# Mutating a minibinder against granulocyte colony-stimulating factor

The target was granulocyte colony-stimulating factor from Salmonidae.

Target sequence: MNTLKIVGLLCCLAFLARSAPIPEKSVVAMSLVEKILGNIPVVHGSSVNITGLTLDPSSQSRNMQYQTMVTSLGIPAAPELWTVCRPLNQIDFTLEVCLSSMSAGLQLYQDVLGVLKERVTTDEVTGLLADIRDLLAQVNKMQEPGQMSSVALYEASGLASRLPGEYEVQVATHFTLLQLRDFTQNLKRSLRNVEHLTSRPGQRG

Starting binder sequence: MDLAELLREVREVFEANPPEEFRERYRKIASAGEDWYESAEELLEDLEKLLAMVEENPEARDSDFGRKLRAALEERR

Here is the predicted structure of the unmutated complex.
């Protein structure tokens, strides 16, 4: 009797010892960030075919018609993560503000891309939306339960009314993907800062 | 390549008073630290994106800021 229980216990201990450190929530979130960043070019290529609207930074700031159109679309800016997610050089850093700003930006892009998905002719946007939804869930898991307050909802129906034709849809999609890329890159940097705050050195050993 | 050395050089270029349309973007980069960039390569990526925009704007390209930014990045390539 005892020998069988001892062997079973040893197998369980070997399983636990072999079970590497439990993956941190930031590892899953970081993987989703990289997936989103990698897929933005694919979604852009399948949904934007206006000459001159490319992901190349050199083509972004010199088109006056584009800048005028973007302004008229009224897509709000996501929160500036570099202002609230830099703990070492900021007097007012709080983890809760950083995390809620990540969530607010992800919610904004989820809502905006949700409107655009109904107008674009490609399914690639659907995969990007799913990744954003999953990343938002991961960020929300990092927040305290009582602090998962909703930010004011972006009124997506206003955007839909500003998209009368295919040109406006493609300009909005292009702008949104550029903004999402910049936001997601900054979210990557922010997650590194959050991980450093929650994963102290000397820790596991 | 040394991130701290590159950040110092970036701050010196900021003193060239960037054109209005680039000032906010450059200020963010110049005021960042090692808590925002993990490596010099990451910082160079942001600076190359900014330079590409500057090069497509003739007034900014030929400004004191544009020349200093280009010179700083060419030393690193």
């Amino acid at each position: 009797m005892n020998t069988l229980k001892i062997v079973g216990l040893l197998c369980c201990l070997a399983f636990l010892a072999r079970s590497a450190p439990i993956p941190e929530k930031s590892v899953v979130a970081m993987s989703l960030v990289e997936k989103i960043l990698g897929n933005i070019p694919v979604v852009h290529g399948s949904s934007v075919n206006i000459t001159g609207l490319t992901l190349d930074p050199s083509s972004q700031s010199r088109n006056m018609q584009y800048q005028t159109m973007v302004t008229s679309l009224g897509i709000p800016a996501a929160p500036e993560l570099w202002t609230v997610c830099r703990p070492l050089n900021q007097i007012d850093f709080t983890l809760e503000v950083c995390l809620s700003s990540m969530s607010a930006g992800l919610q904004l892009y989820q809502d905006v891309l949700g409107v655009l998905k109904e107008r674009v002719t490609t399914d690639e946007v659907t995969g990007l939306l799913a990744d954003i939804r999953d990343l938002l869930a991961q960020v929300n898991k990092m927040q305290e339960p009582g602090q998962m307050s909703s930010v004011a909802l972006y009124e997506a129906s206003g955007l839909a009314s500003r998209l009368p034709g295919e040109y406006e849809v493609q300009v909005a999609t292009h702008f949104t993907l550029l903004q999402l890329r910049d936001f997601t890159q900054n979210l990557k940097r922010s997650l590194r800062n959050v991980e450093h705050l929650t994963s102290r050195p000397g820790q596991r050993g | 390549m040394d991130l701290a050395e590159l950040l110092r050089e970036v701050r010196e270029v900021f003193e060239a008073n960037p054109p209005e349309e680039f000032r906010e973007r450059y200020r963010k980069i110049a005021s960042a630290g090692e808590d925002w960039y993990e490596s010099a390569e990451e910082l160079l990526e942001d600076l190359e994106k900014l330079l590409a925009m500057v090069e497509e704007n003739p007034e900014a390209r030929d400004s004191d800021f544009g020349r200093k930014l280009r010179a700083a990045l060419e030393e690193r390539r």

All structures, and all judgments of whether a mutation strengthened, weakened or preserved binding, were computed rather than measured.

1. The first mutant changed binder glutamate 38 to alanine and methionine 53 to glutamate. Loop residue Glu38 had formed a salt bridge with target Arg192, while Met53 in helix 3 had grazed target Pro57 and Gln60. Together, the mutations yielded a tighter predicted binder. Ala38 still rested against Arg192, Glu53 brushed Pro57, and binder Lys49 gained a salt bridge to target Asp182, which may have offset the lost one. This mutant became the parent sequence, the basis for further mutation.

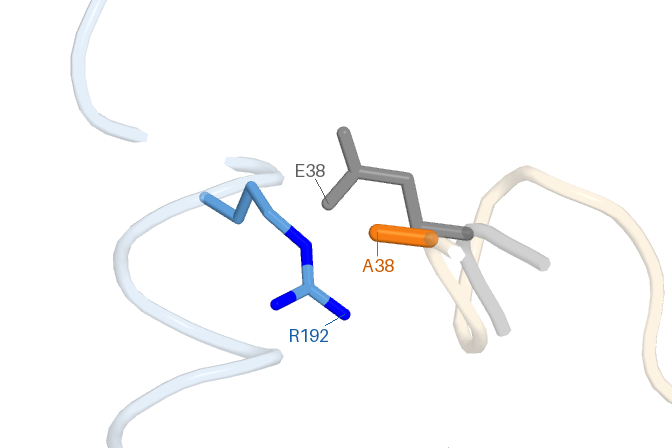
Glutamate 38 to alanine beside target Arg192, with the old side chain gray, the new one orange and the target blue. Throughout, dashed lines are the polar contacts of just the one model drawn; a bond that most other predictions lack is treated as absent in the text.

2. Glutamate 45 to aspartate shortened a helix 3 side chain that had just reached target Gln185. For this mutation, computed binding was lower. Asp45 made no stable target contact, suggesting that reach mattered here even with the charge preserved. The parent sequence was kept.

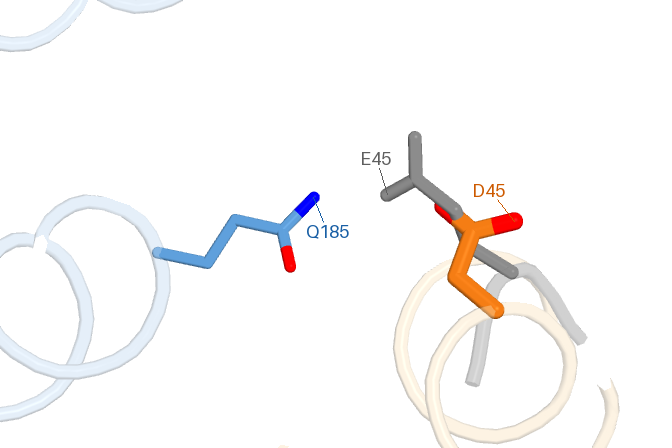
Glutamate 45 to aspartate, with target Gln185.

3. This mutant combined phenylalanine 22 to aspartate, lysine 49 to asparagine, glutamate 56 to asparagine and asparagine 57 to tyrosine. In helix 3, Lys49 had engaged target Pro57, Asp182 and Gln185, and Glu56 target Ser58. In the loops, Asn57 had grazed target Arg62 and Phe22 had no lasting contact. The mutant was predicted to come out far behind the parent sequence. No reliable bound structure emerged, though losing the Lys49 salt bridge was a plausible cause.

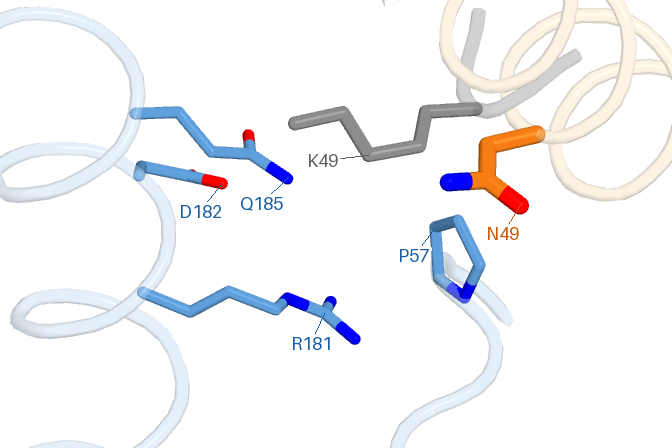
Lysine 49 to asparagine, overlaid on the parent pose, with target Pro57, Arg181, Asp182 and Gln185.

4. Lysine 28 to glutamate accompanied glutamate 45 to aspartate, glutamate 56 to alanine and asparagine 57 to aspartate. Lys28 in helix 2 had paired with target Glu80 and lain against Trp82; the others had touched target Gln185, Ser58 and Arg62, respectively. Put simply, the modelled binder stuck less tightly. Glu28 switched to target Arg86, while Ala56 and Asp57 lost contact. Since Asp45 was unfavorable alone, the cost of the charge reversal remained uncertain.

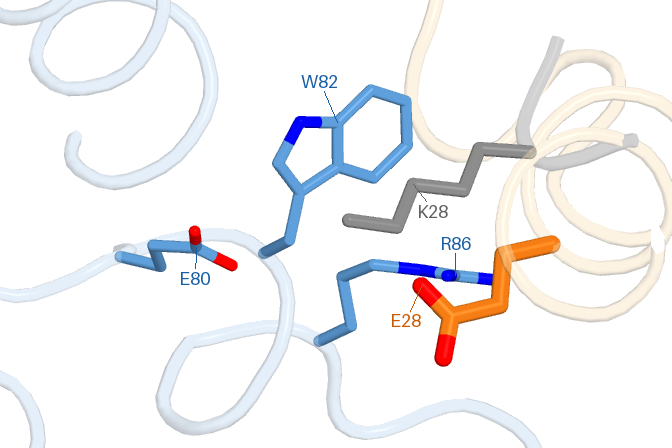
Lysine 28 to glutamate, with target Glu80, Trp82 and Arg86.

5. Arginine 25 to glutamate reversed a helix 2 charge that had no persistent target contact. The mutation yielded a tighter binder in the prediction and was carried forward. Glu25 found no partner either, and binder Glu42 lost its packing against target Arg189, so the contacts did not explain the gain. A more negative binder may have better suited this arginine-rich site.

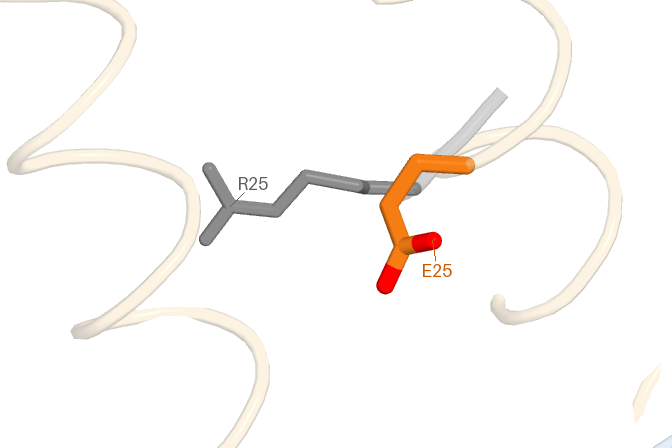
Arginine 25 to glutamate, with no target residue near enough to draw.

6. Lysine 28 to isoleucine was paired with tryptophan 36 to tyrosine. Lys28 had held target Glu80 and Trp82, while loop residue Trp36 had nestled among target Leu81, Trp82, Arg86, Asn186 and Arg189. For this pair, predicted binding was far lower. The binder could not be placed with confidence. Tyrosine probably covered less surface than tryptophan, and isoleucine could form no salt bridge, but their effects were not separated.

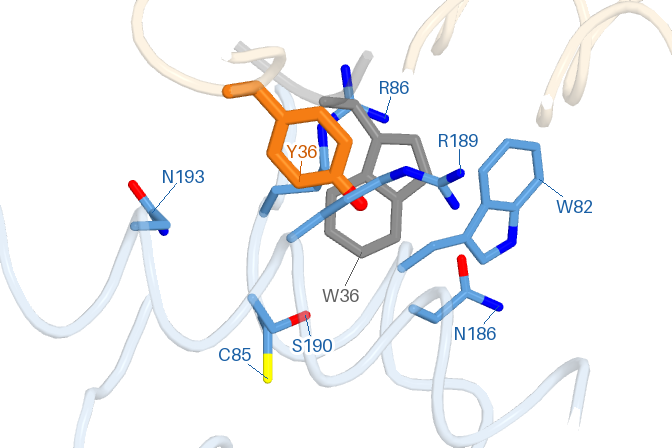
Tryptophan 36 to tyrosine, with target residues including Trp82, Arg86, Asn186 and Arg189.

7. The mutations were lysine 28 to alanine, aspartate 35 to alanine, glutamate 42 to aspartate and glutamate 45 to arginine. Salt bridges had joined Lys28 to target Glu80, loop residue Asp35 to target Arg86, and Glu42 in helix 3 to target Arg189 and Arg192. Glu45 had skimmed target Gln185 and Arg189. If tested, the mutant was expected to trail the parent sequence badly. It gave no dependable complex, perhaps because it disturbed several charge pairs and put a positive charge near Arg189.

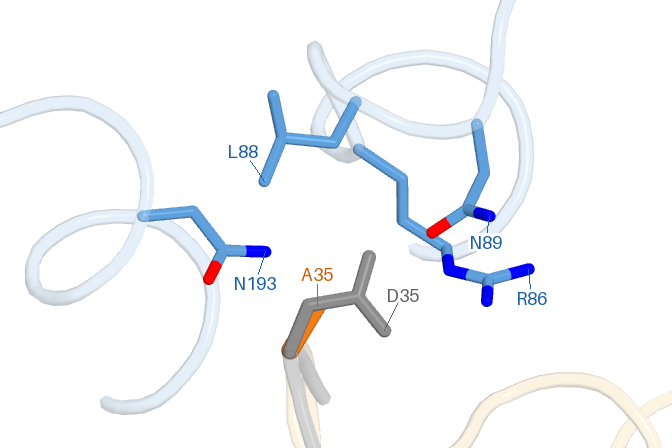
Aspartate 35 to alanine, overlaid on the parent pose, with target Arg86, Leu88, Asn89 and Asn193.

8. Alanine 32 to aspartate, tryptophan 36 to histidine and tyrosine 37 to tryptophan altered the loop, alongside glutamate 42 to aspartate. Ala32 had brushed target Trp82 and Arg86, and the other three had all engaged target Arg189. In short, the binder was predicted to stick far less tightly. Its placement was uncertain. As in mutant 6, a smaller ring at position 36 may have cost packing, although the other mutations could have contributed.

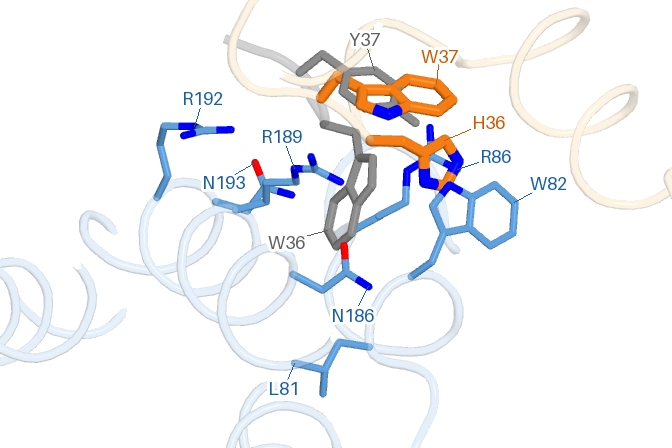
Tryptophan 36 to histidine and tyrosine 37 to tryptophan, overlaid on the parent pose, with target residues including Trp82, Arg86 and Arg189.

9. Alanine 38 to glutamate came with serine 39 to aspartate. In the loop, Ala38 had leaned on target Arg192, while Ser39 had no regular partner. These mutations yielded a much looser modelled binder. Glu38 regained its salt bridge but did not pack against Arg192, Asp39 made no contact, and binder Trp36 lost target Leu81. An added charge pair apparently did not guarantee a better-fitting loop.

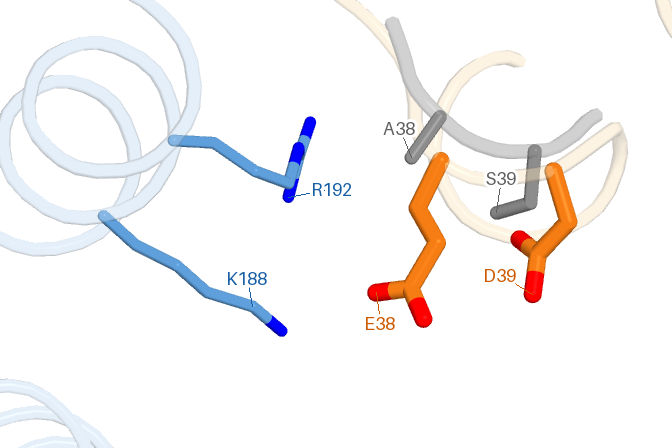
Alanine 38 to glutamate and serine 39 to aspartate, with target Lys188 and Arg192.

10. This mutant carried aspartate 2 to serine, valine 13 to glutamate, glutamate 45 to aspartate and valine 54 to isoleucine. Only Glu45 had touched the target, lightly, at Gln185 and Arg189. For the combination, computed binding was much lower. No convincing complex was obtained. Beyond the penalty already seen for Asp45, replacing hydrophobic Val13 with a charge in helix 1 may have unsettled the binder's fold.

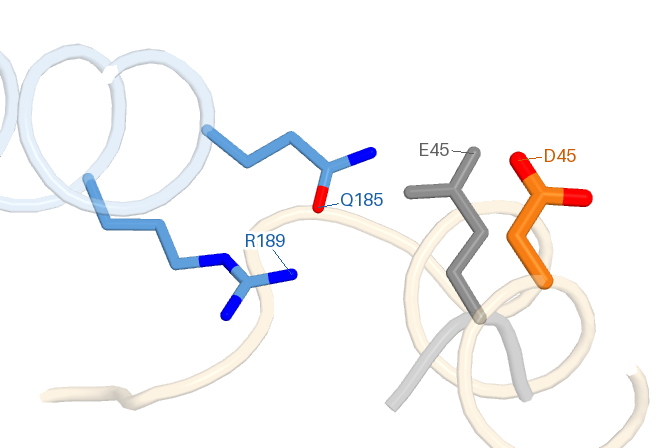
Glutamate 45 to aspartate, overlaid on the parent pose, with target Gln185 and Arg189.

11. Lysine 28 to valine was joined by tyrosine 37 to aspartate, glutamate 42 to tyrosine and glutamate 45 to asparagine. Lys28 had contacted target Glu80 and Trp82, and the others had gathered around target Arg189. The prediction put this mutant far behind the parent sequence. No bound arrangement could be trusted, plausibly because neither Val28 nor Tyr42 could supply the former salt bridges.

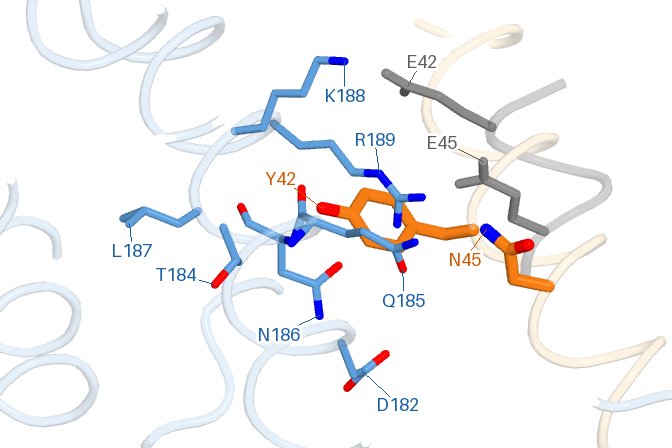
Glutamate 42 to tyrosine and glutamate 45 to asparagine, overlaid on the parent pose, with target residues including Gln185, Lys188 and Arg189.

12. The mutations were alanine 32 to proline, alanine 38 to glutamate, glutamate 45 to aspartate and glutamate 53 to methionine. Ala38 had rested on target Arg192, Ala32 and Glu45 had made only glancing contacts, and Glu53 had made none. Simply put, the modelled binder held far less tightly. Pro32 packed against target Trp82 and Glu38 bridged to Arg192, but binder Lys49 lost its bridge to target Asp182, and binder Glu24 approached the like-charged target Glu80. These costs may have outweighed the gains.

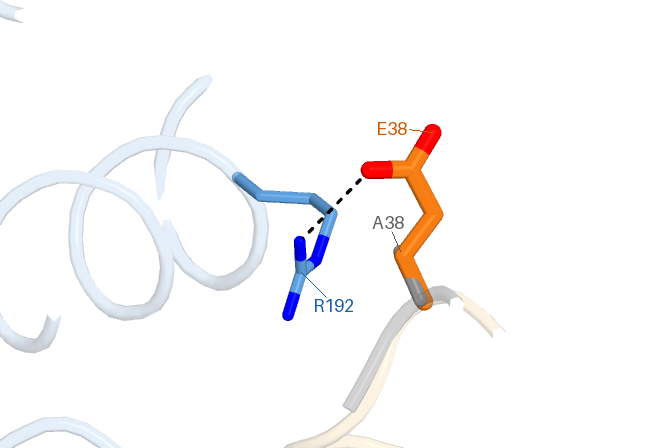
Alanine 38 to glutamate, with target Arg192.

13. Serine 31 to alanine removed the hydroxyl from a helix 2 residue that had lightly touched target Trp82 and Arg86. Applied to the parent sequence, it yielded a looser predicted binder. Ala31 kept neither contact, suggesting that even a small polar group at the interface edge contributed.

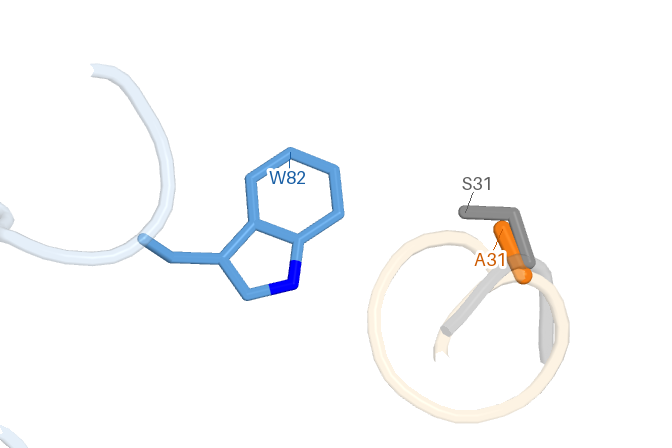
Serine 31 to alanine, with target Trp82.

14. This mutant combined arginine 27 to leucine, aspartate 35 to glutamine, glutamate 48 to leucine and alanine 52 to serine. Asp35 had bonded to target Arg86 and Asn193, and Ala52 had sat against target Pro57. Arg27 and Glu48 had grazed target Trp82 and Pro57, respectively. For this set, predicted binding was far lower. Gln35 only brushed Asn193, and Ser52 traded Pro57 for faint contacts with target Gln60 and Arg62. Losing both a charge pair and a nonpolar contact probably contributed.

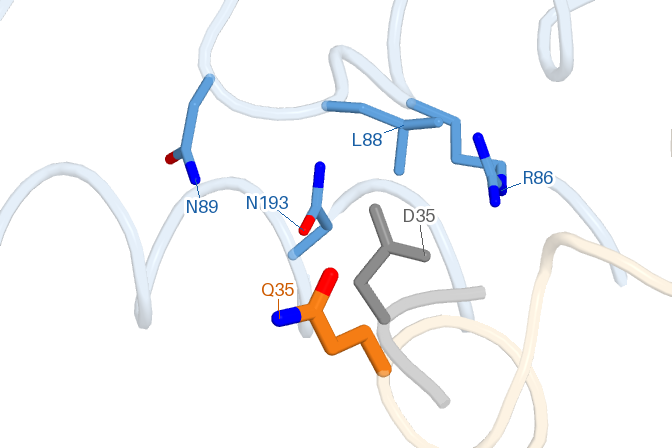
Aspartate 35 to glutamine, with target Arg86, Leu88, Asn89 and Asn193.

15. Lysine 49 to threonine and glutamate 56 to aspartate shortened two helix 3 side chains. Lys49 had formed a salt bridge with target Asp182 and a hydrogen bond with Gln185, while Glu56 had paired with target Arg62. If tested, the mutant was expected to fall far behind the parent sequence. Asp56 retained its salt bridge, whereas Thr49 merely grazed target Pro57, making the lysine's loss the likelier cause.

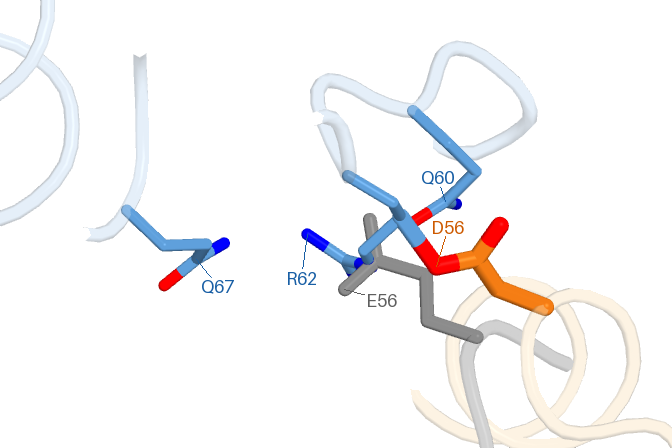
Glutamate 56 to aspartate, with target Gln60, Arg62 and Gln67.

16. Leucine 7 to methionine and alanine 16 to glutamate in helix 1 accompanied glutamate 34 to aspartate in the loop and leucine 73 to valine in helix 5. None of these positions had consistently touched the target. Put simply, the mutations made the binder stick more tightly in the model, and they were retained. The new residues made no contacts either, but binder Glu45 gained a salt bridge to target Arg189 while binder Asp35 lost its bridge to target Arg86. The benefit was presumably indirect and could not be assigned to one mutation.

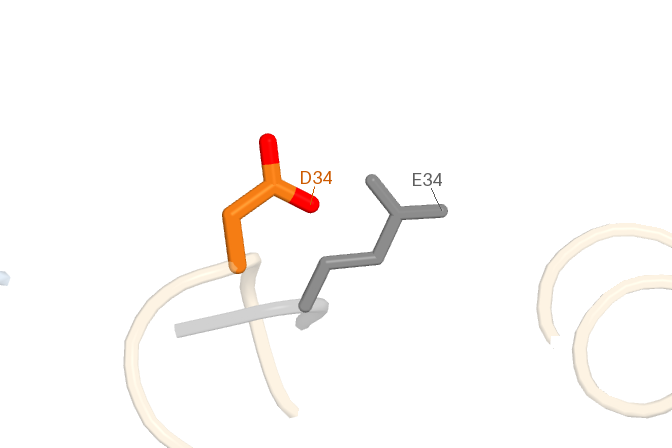
Glutamate 34 to aspartate, with no target residue near enough to draw.

Mutant 16, which also carried the mutations of mutants 1 and 5, was the best design overall. Its interface was modelled with confidence, and its predicted binding was far better than that of the starting sequence.

Final binder sequence: MDLAELMREVREVFEENPPEEFREEYRKIASAGDDWYASAEELLEDLEKLLAEVEENPEARDSDFGRKLRAAVEERR

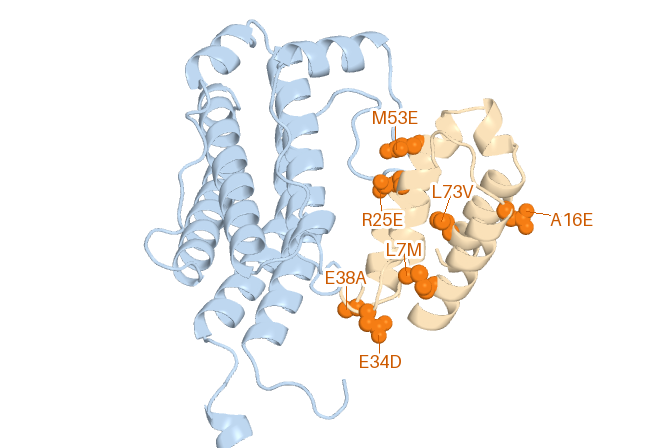
The final complex, with the target pale blue, the binder pale orange and side chains that differ from the start as orange spheres.

The predictions favored a binder with a large aromatic side chain, Trp36, set among target Trp82, Arg86, Asn186 and Arg189. Beside it, binder Asp35 lay against target Arg86 and Leu88, Tyr37 against target Arg189, and a small Ala38 against target Arg192. The binder's acidic Glu42, Glu45 and Asp46 surrounded Arg189, and its Glu56 met target Arg62. Long, positive side chains, binder Lys28 and Lys49, reached target Glu80 and Asp182, while binder Ala52 fitted against target Pro57.

Single mutations gave the clearest guidance, favoring glutamate over arginine at binder position 25, serine over alanine at 31, and glutamate over aspartate at 45. The predictions also argued against shrinking Trp36, neutralizing Asp35, replacing Lys28, Glu42 or Lys49, and restoring Glu38, although those warnings rested on mutants that changed several positions at once.